# Reading a Binder Interface Edit by Edit: A Paenibacillus Response Regulator

The target is a DNA-binding response regulator from Paenibacillus, possibly one domain of it.

Target sequence: MKDFRDGTRFLDFTFMRHSLKLAIEIDGYGPHASQMSRNQFSDQWIRQNHLVIDGWKILHFSYDDVKDRPRMCEQILQQFMGRFLGRDASTYVKLNYVEKEVIRFALNIDRAIKPNDVSALLDVGSRKSYQVLKAMTDKSLLKPAGSGRKCIRGYNLHEQAQAIWEKNNH

Starting binder, the first parent sequence: EPPVPFNIFKGPFGDSENSLEFNGPLGRFLEISLHFLYQFLLPFTGDREEAEEAVRQAREALERGETERNIPLEDADLRVRVVRAQ

The predicted pose of the binder on its target:
Amino acid sequence: MKDFRDGTRFLDFTFMRHSLKLAIEIDGYGPHASQMSRNQFSDQWIRQNHLVIDGWKILHFSYDDVKDRPRMCEQILQQFMGRFLGRDASTYVKLNYVEKEVIRFALNIDRAIKPNDVSALLDVGSRKSYQVLKAMTDKSLLKPAGSGRKCIRGYNLHEQAQAIWEKNNH
Amino acid sequence: EPPVPFNIFKGPFGDSENSLEFNGPLGRFLEISLHFLYQFLLPFTGDREEAEEAVRQAREALERGETERNIPLEDADLRVRVVRAQ
Repeated sequence: MKDFRDGTRFLDFTFMRHSLKLAIEIDGYGPHASQMSRNQFSDQWIRQNHLVIDGWKILHFSYDDVKDRPRMCEQILQQFMGRFLGRDASTYVKLNYVEKEVIRFALNIDRAIKPNDVSALLDVGSRKSYQVLKAMTDKSLLKPAGSGRKCIRGYNLHEQAQAIWEKNNH
Repeated sequence: EPPVPFNIFKGPFGDSENSLEFNGPLGRFLEISLHFLYQFLLPFTGDREEAEEAVRQAREALERGETERNIPLEDADLRVRVVRAQ
């Protein structure tokens, strides 16, 4: 990078994952906004309108807010993650990675997955393994094996999980 | 504007817990923006190492003067872009 001072106005981050399109824009600091021409300012709004038309979600933060009120910015991010990812952002992202590992394992065996399999796969204790399996069952990623009137001893992939997995890998 | 040395990224909260004291407004803008990206990426990926690597790549691209960099994530596409005021 030669020099960020050469008129850098924004940093933006764009994320694409399946049906989620998210743009996060952080505006430059202080008096730099007054140095922008009216045409440059107009072009930015036109760009945002096209992003909205194309189905993007846009989060827009000022540098001052990210610097001076970072907790408020984090709360806005957490609200977004909860709404559009369907759960608390920290819980969703962490279990989502774990969920992928468990689903990948389950697709490669010819039997119901058991808590001991999860313990070995993730290198965790049995309590965490049961928590993972219960959370995935609650989200309709797994379902109890058997009649469902006895203690749950194993879990099969829910029909939704296999389809989701195939989409993510093709 | 004065020259801004690029300081070493020192984790989500900077060196000695005070990264926002970097020289010059451009250096501070960079560090704050990358810190913010990390705060988003950590819950999004659920993997500290993946989030840290993505921020490292974003920082590298910005330090090289790239206007855009695609950064691979396990199950998403991340693009970092610098928009210049002209």

Every structure here is a computed model, and whether an edit strengthens, weakens or preserves binding is likewise a computed judgment, not a measurement.

## 1. F29M/P43I

Both edits fall on the binder's first helix. In the parent sequence, F29 lies against the target's F10, L11, I26, D27, G28 and Y63, while P43, further along, only grazes M81.

In terms of binding the target, F29M/P43I presumably makes the binder superior to the parent sequence, so both edits are carried forward. M29 keeps F10 and Y63 and adds T8, but gives up the other four. I43 now rests on E74, L77, Q78 and M81. The added nonpolar contact around I43 may help, though the edits arrive together and the pose shifts, so neither can claim the gain.

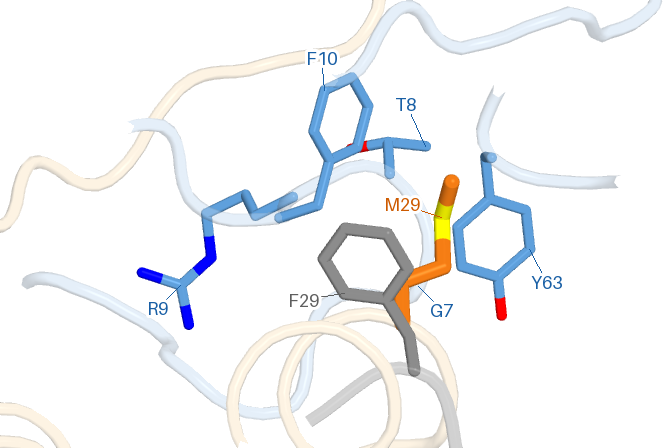
Close-up of F29M, with the old side chain in gray, the new one in orange and target residues G7, T8, R9, F10 and Y63 in blue; the old binder is laid onto the new pose. These views use one predicted model apiece and draw its polar contacts as dashes; some don't hold up in repeat predictions, and the text doesn't count them.

## 2. D77N/A85P

D77 sits on the binder's second strand, where its backbone hydrogen-bonds with the backbone of the target's M16. A85, in the loop after that strand, pairs the same way with T8 and also touches its side.

Binding of the target by this binder after D77N/A85P is predicted to deteriorate, and the parent sequence stays as it was. N77 keeps its backbone bond to M16, but P85 has no steady contact with the target. Proline's backbone is less able to hydrogen-bond than alanine's, which probably accounts for the lost link to T8.

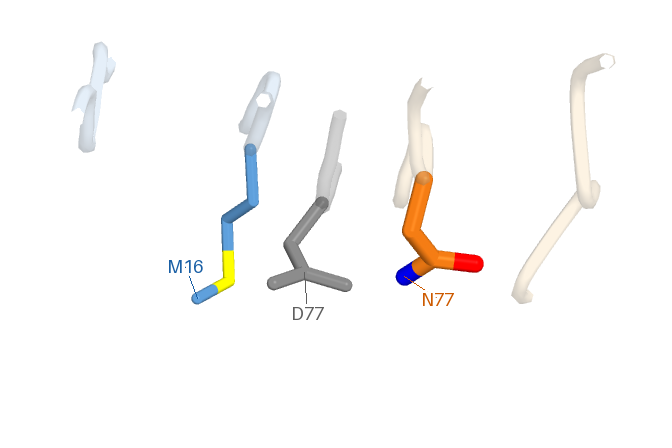
Close-up of D77N, with the target's M16.

## 3. L37D/D77N

D77N returns, now paired with an edit on the first helix. L37 lies against the target's F13, and D77 still bonds to M16 through its backbone.

If L37D/D77N is engineered into this binder, the target will, by prediction, find it a much looser partner. The parent sequence is kept. The model gives no trustworthy placement for this design, so its new contacts cannot be read. A likely reason is that L37D puts a negative charge where a nonpolar side chain had met an aromatic one.

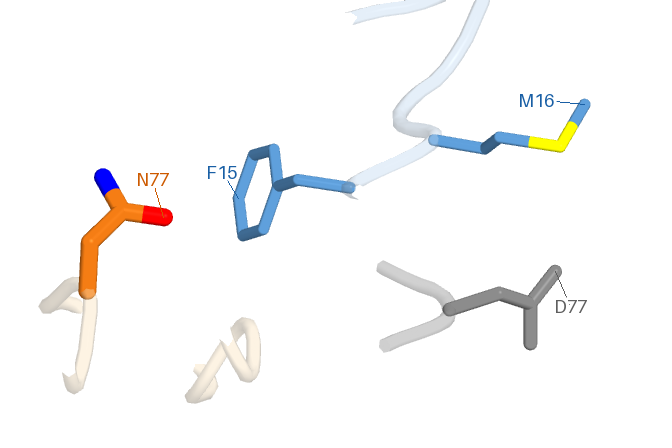
Close-up of D77N, with the variant laid onto the earlier design's pose and target residues F15 and M16 shown.

## 4. F36L/V80M

F36, in the middle of the first helix, touches six target residues: F13, I24, I26, F61, V66 and L77. V80, on the second strand, rests on L11.

In the event of F36L/V80M, affinity for the target will probably decrease, so the parent sequence stands. L36 reaches only F61 and L77. M80 keeps L11 and adds F13. The binder's F44 also loses its contacts with the target's L22, L77 and F80. Leucine is smaller than phenylalanine and probably fills this nonpolar patch less well, a loss that M80's extra contact does not appear to offset.

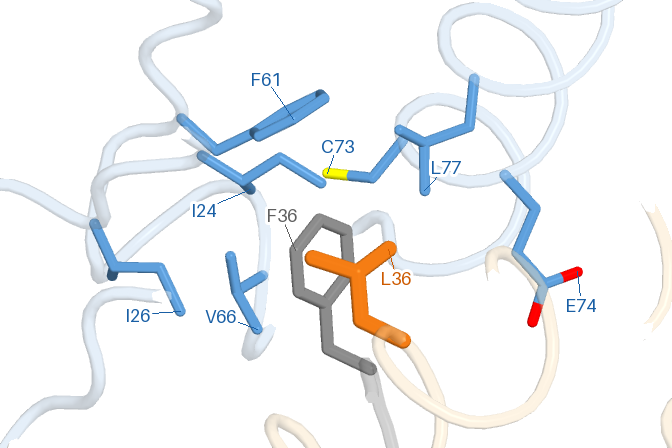
Close-up of F36L, with target residues I24, I26, F61, V66, C73, E74 and L77.

## 5. P5T/D77N

P5 sits in the binder's opening loop and has no steady contact with the target. D77 is again the strand residue joined to M16 by its backbone.

Once P5T/D77N is in the sequence, affinity is expected to be about unchanged, and the parent sequence is retained. T5 still touches nothing steadily, and N77 keeps the bond to M16. That bond belongs to the backbone, which probably explains why swapping the side chain costs so little.

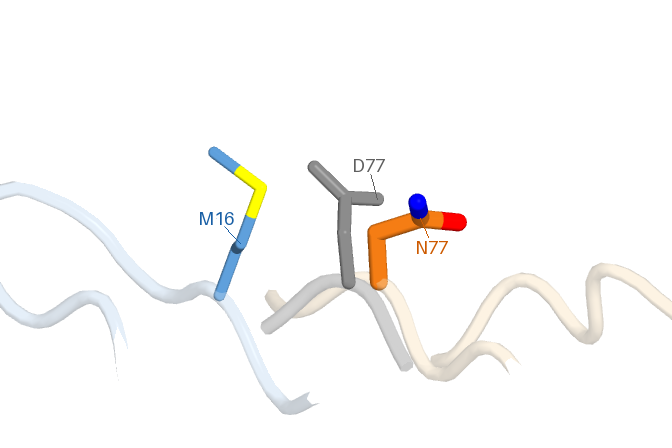
Close-up of D77N, with the target's M16.

## 6. R28H/R79L

R28, near the start of the first helix, only brushes the target's Y63. R79, on the second strand, forms a backbone-to-backbone hydrogen bond with T14.

In terms of binding the target, R28H/R79L presumably leaves the binder on par with the parent sequence, which is not replaced. H28 lightly meets Y63 and K67, and L79 keeps the bond to T14. As at position 77, the strand contact seems to depend little on the side chain.

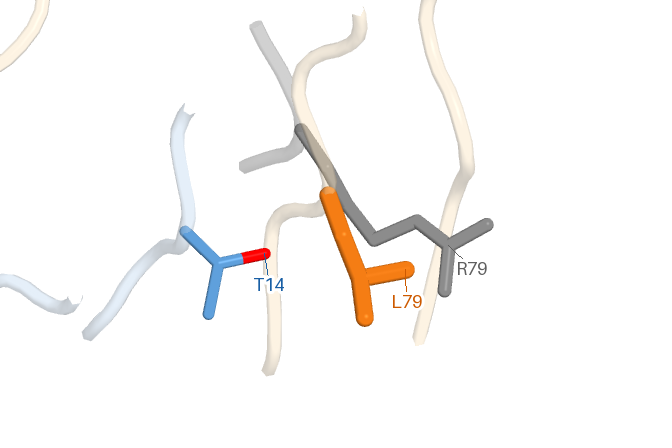
Close-up of R79L, with the target's T14.

## 7. F9Q/A76I

F9 is in the opening loop, without steady contact in this parent sequence. A76, at the start of the second strand, touches the target's F15 and R17.

Binding of the target by this binder after F9Q/A76I is predicted to deteriorate badly, and the parent sequence remains. Q9 still has no steady contact, and I76 touches the same two residues as before. The change shows up elsewhere: F44 moves off F15 and L22 and onto L20 and the side of R17, losing its backbone hydrogen bond to R17. These contacts do not fully explain so large a drop, nor do they say which edit is responsible.

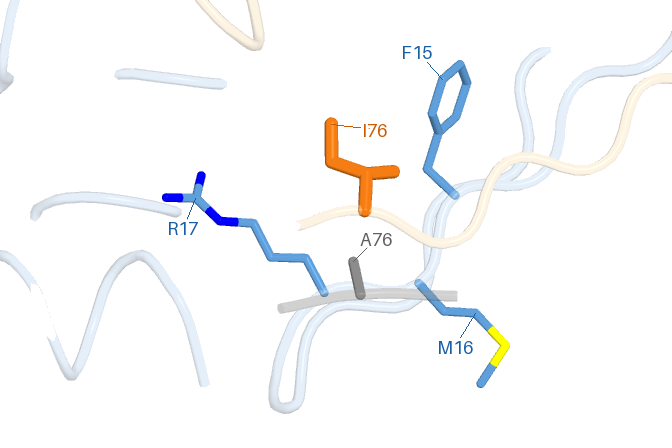
Close-up of A76I, with target residues F15, M16 and R17.

## 8. H35F/D77N

H35 is on the first helix and has no steady contact with the target. D77 comes up once more, bonded to M16 through its backbone.

If H35F/D77N is engineered into this binder, the target will, by prediction, find it a tighter partner, and both edits join the parent sequence. F35 now lies against P70, and the side chain of the binder's Q39 hydrogen-bonds to P70's backbone. N77 holds on to M16. Since D77N leaves binding about level alongside P5T, the new nonpolar contact at F35 is the likelier source of the gain, though H35F is never tested alone.

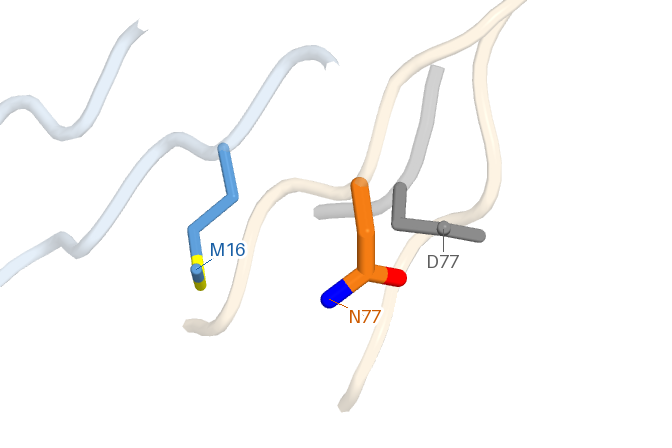
Close-up of D77N, with the old binder laid onto the new pose and the target's M16 shown.

## 9. V82E/V83I

These neighbors are near the end of the second strand. V82 touches the target's R9. V83 bonds to F10 backbone to backbone and touches F10 and D12.

In the event of V82E/V83I, affinity for the target will probably decrease, and the parent sequence is unchanged. E82 gains a salt bridge with R9 and a contact with L11, while I83 keeps F10 but leaves D12. On the helix, M29 and L30 lose F10, and S33 loses its hydrogen bond to L11's backbone. The new charge pair is sensible chemistry, but it apparently does not make up for the shifted helix.

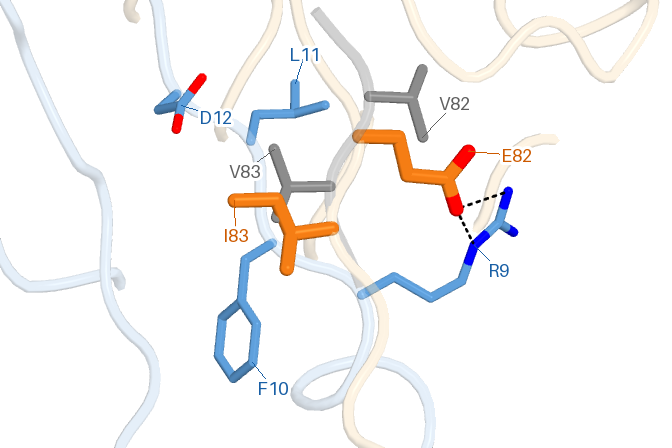
Close-up of V83I and V82E, with target residues R9, F10, L11 and D12.

## 10. R28H/S33R

Both positions are on the first helix. R28 lies near the target's K67, like charge facing like charge. S33 is small and busy: its side chain hydrogen-bonds to L11's backbone and to Y63, and it also touches L11.

Once R28H/S33R is in the sequence, affinity is expected to be far lower, so the parent sequence is kept. No reliable pose emerges from which to read contacts. R28H was about neutral beside R79L in an earlier parent sequence, so suspicion falls on S33R, which probably puts too much bulk and charge in a serine's place.

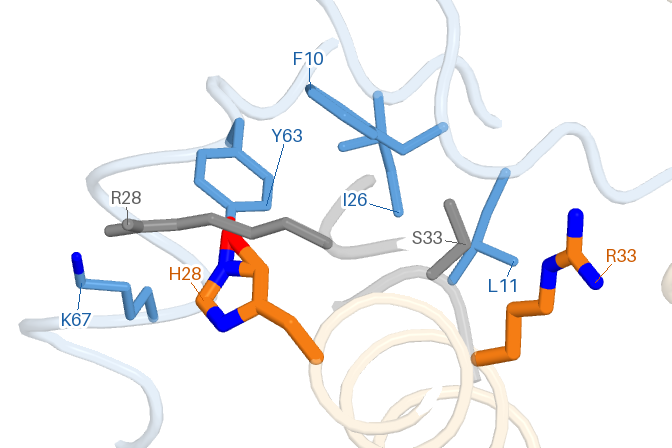
Close-up of S33R and R28H, with target residues F10, L11, I26, Y63 and K67.

## 11. F36I/T45V

F36 still covers the target's F13, I24, I26, F61, V66 and L77. T45, late in the same helix, has no steady contact.

In terms of binding the target, F36I/T45V presumably makes the binder far inferior to the parent sequence, which stays in place. I36 touches only I26 and V66, and V45 touches nothing steadily. S33 loses its bond to L11's backbone, and F35 comes away from P70. Isoleucine, like leucine, is smaller than phenylalanine and probably leaves much of the patch uncovered.

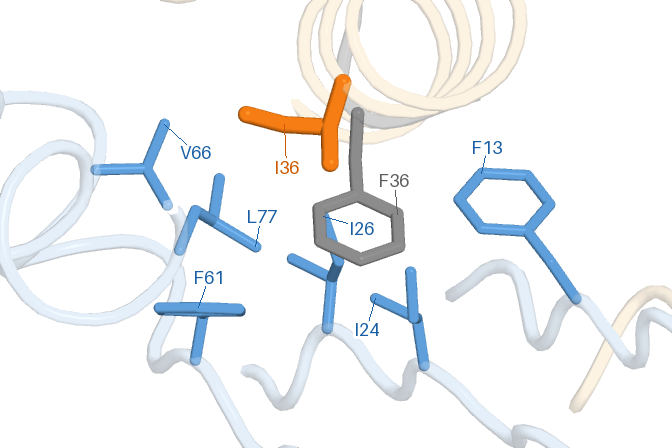
Close-up of F36I, with target residues F13, I24, I26, F61, V66 and L77.

## 12. L78G/V83W

Both edits are on the second strand. L78 lies on the target's F13 and F15. V83 pairs with F10's backbone and touches F10 and D12.

Binding of the target by this binder after L78G/V83W is predicted to deteriorate severely, and the parent sequence holds. W83 keeps its hold on F10, reaches R47 and hydrogen-bonds to D12. G78 has only slight contact with T14 and F15. Glycine has no side chain to cover the two phenylalanines, a plausible part of the loss, though W83 cannot be cleared.

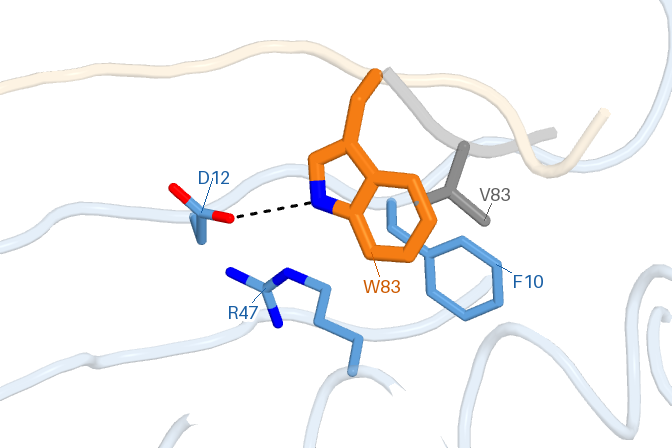
Close-up of V83W, with target residues F10, D12 and R47.

## 13. I8Y/N77R

I8, in the opening loop, touches the target's E74. N77, carried in the parent sequence since the eighth design, bonds to M16 through its backbone.

If I8Y/N77R is engineered into this binder, the target will, by prediction, find it a looser partner. The parent sequence is not replaced. R77 keeps the M16 bond, but Y8 has no steady contact. F35 also leaves P70, and L78 leaves F15. The lost contacts fit the decline without separating the two edits.

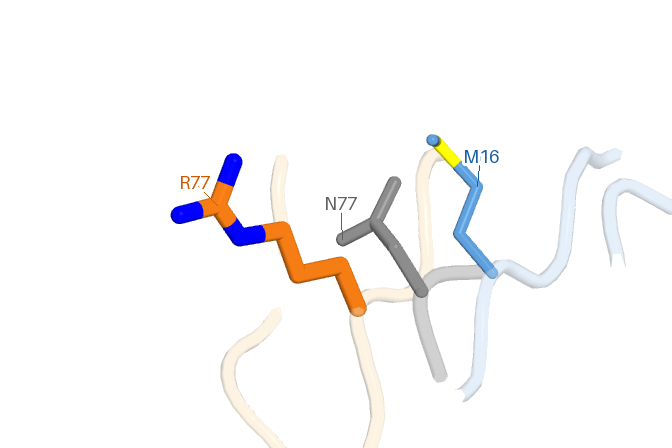
Close-up of N77R, with the old binder laid onto the new pose and the target's M16 shown.

## 14. S16A/F40K

S16 is in a loop and has no steady contact with the target. F40, on the first helix, touches F15, I24, L77 and M81.

In the event of S16A/F40K, affinity for the target will probably decrease sharply, so the parent sequence remains. The modelled pose is too uncertain to give contacts. F40K is the likelier culprit, since it sets a positive charge among four nonpolar target residues.

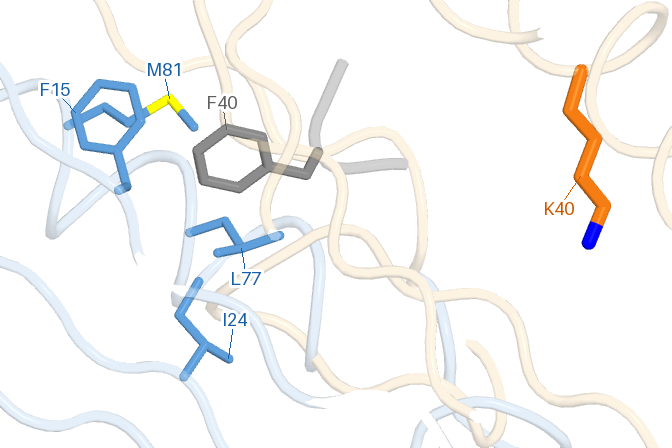
Close-up of F40K, with the variant laid onto the earlier design's pose and target residues F15, I24, L77 and M81 shown.

## 15. I32V/L34A

Both edits trim nonpolar side chains on the first helix. I32 touches the target's Y63, V66 and K67, and L34 touches L11.

Once I32V/L34A is in the sequence, affinity is expected to be far lower, and the parent sequence is retained. With no dependable pose, the contacts of V32 and A34 are unknown. Lost nonpolar bulk is the probable theme, but the shares of the two edits cannot be told apart.

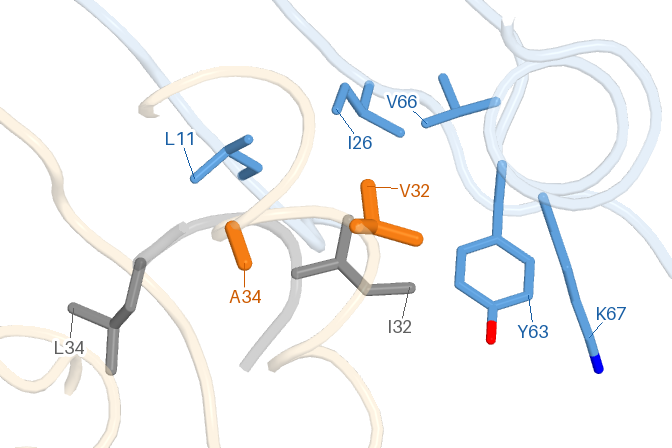
Close-up of I32V and L34A, with target residues L11, I26, Y63, V66 and K67.

## 16. M29Y/R81I

M29 touches the target's T8, F10 and Y63. R81, on the second strand, pairs with D12's backbone and forms a salt bridge with its side chain, despite having R47 nearby.

In terms of binding the target, M29Y/R81I presumably makes the binder inferior to the parent sequence, which stands. Y29 touches the same three residues as M29. I81 keeps only the backbone bond to D12. Isoleucine carries no charge, so the lost salt bridge is a likely contributor.

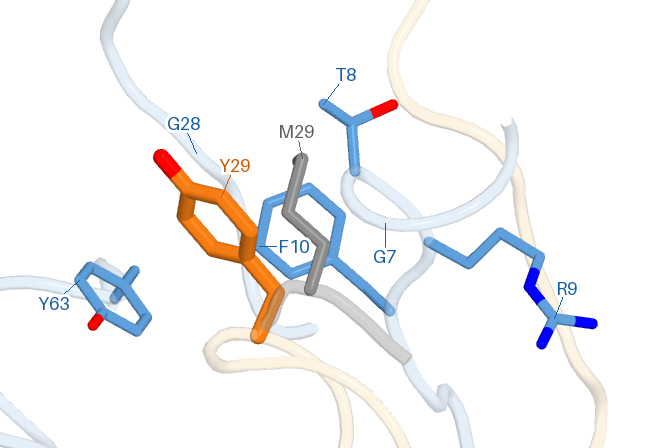
Close-up of M29Y, with target residues G7, T8, R9, F10, G28 and Y63.

## 17. I8K/L34M

I8 is the loop residue on the target's E74, and L34 the helix residue on L11.

Binding of the target by this binder after I8K/L34M is predicted to deteriorate, and the parent sequence is kept. M34 still touches L11. K8 makes no steady contact, even though its charge is opposite to E74's. Both F35 and Q39 lose P70, and S33 loses its bond to L11's backbone, which may matter as much as either edited residue.

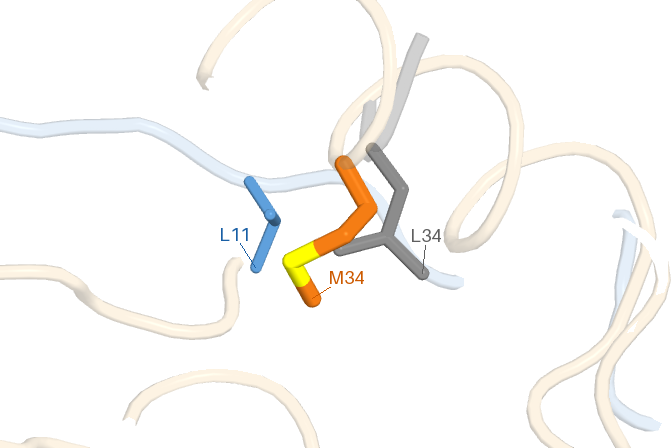
Close-up of L34M, with the target's L11.

## 18. M29N/F36I

Both positions are on the first helix: M29 against the target's T8, F10 and Y63, and F36 against F13, I24, I26, F61, V66 and L77.

If M29N/F36I is engineered into this binder, the target will, by prediction, find it a far looser partner. The parent sequence is unchanged. No contacts can be read with confidence. Both edits cut nonpolar contact surface, and N29 adds polarity as well, which probably suits these neighbors poorly.

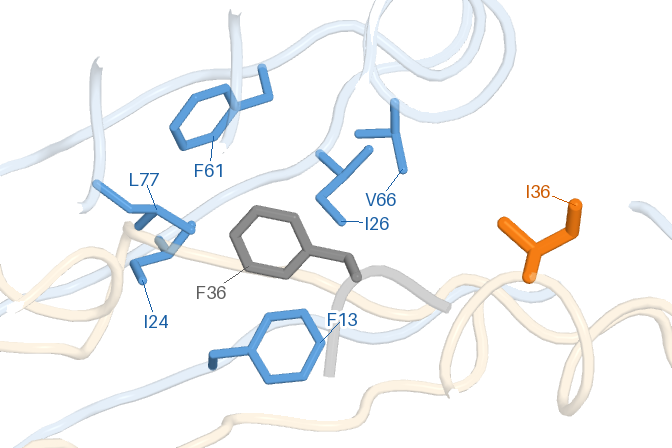
Close-up of F36I, with the variant laid onto the earlier design's pose and target residues F13, I24, I26, F61, V66 and L77 shown.

## The best design

The best design is the eighth, H35F/D77N built on F29M/P43I. It is predicted to bind far better than the starting binder.

Final sequence: EPPVPFNIFKGPFGDSENSLEFNGPLGRMLEISLFFLYQFLLIFTGDREEAEEAVRQAREALERGETERNIPLEDANLRVRVVRAQ

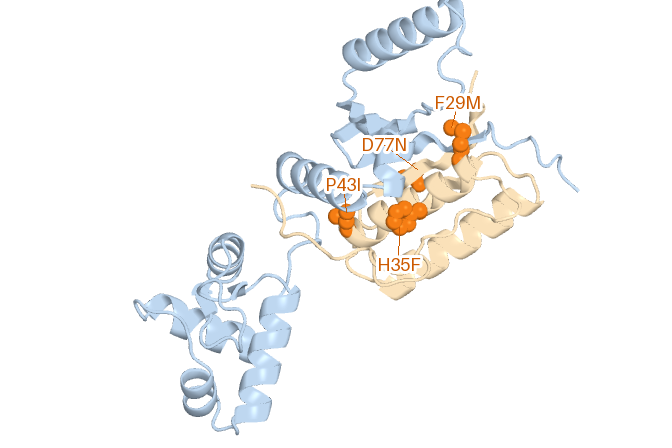
The whole final complex, with the target in pale blue, the binder in pale orange and the side chains that differ from the start as orange spheres.

## What this target wants from a binder

The predictions favor a nonpolar first helix. Position 36 is the clearest case: phenylalanine covers F13, I24, I26, F61, V66 and L77, and every design with leucine or isoleucine there fares worse, though always with a second edit. Phenylalanine also suits position 40, beside F15, I24, L77 and M81. Leucine at 37 and 34 and isoleucine at 32 look worth keeping. Isoleucine at 43 and phenylalanine at 35 each arrive with a predicted gain, the latter by meeting P70. Methionine serves well at 29. Position 33 seems to want something small that can hydrogen-bond, as serine does.

The second strand works differently. Residues 77, 79, 81 and 83 pair through their backbones with the target's M16, T14, D12 and F10. Side chains at 77 and 79 therefore look fairly free, with asparagine and leucine tolerated. Others on the strand matter more: leucine at 78 covers F13 and F15, and arginine at 81 answers the charge of D12.

The predictions advise against charge at 37 and 40, bulk at 33, and proline at 85, where the backbone meets T8. Isoleucine at 8 is best left alone, since both replacements lose E74 in designs that fare worse. Most of these edits were tried in pairs, so each is a strong suspicion, not a proven cause.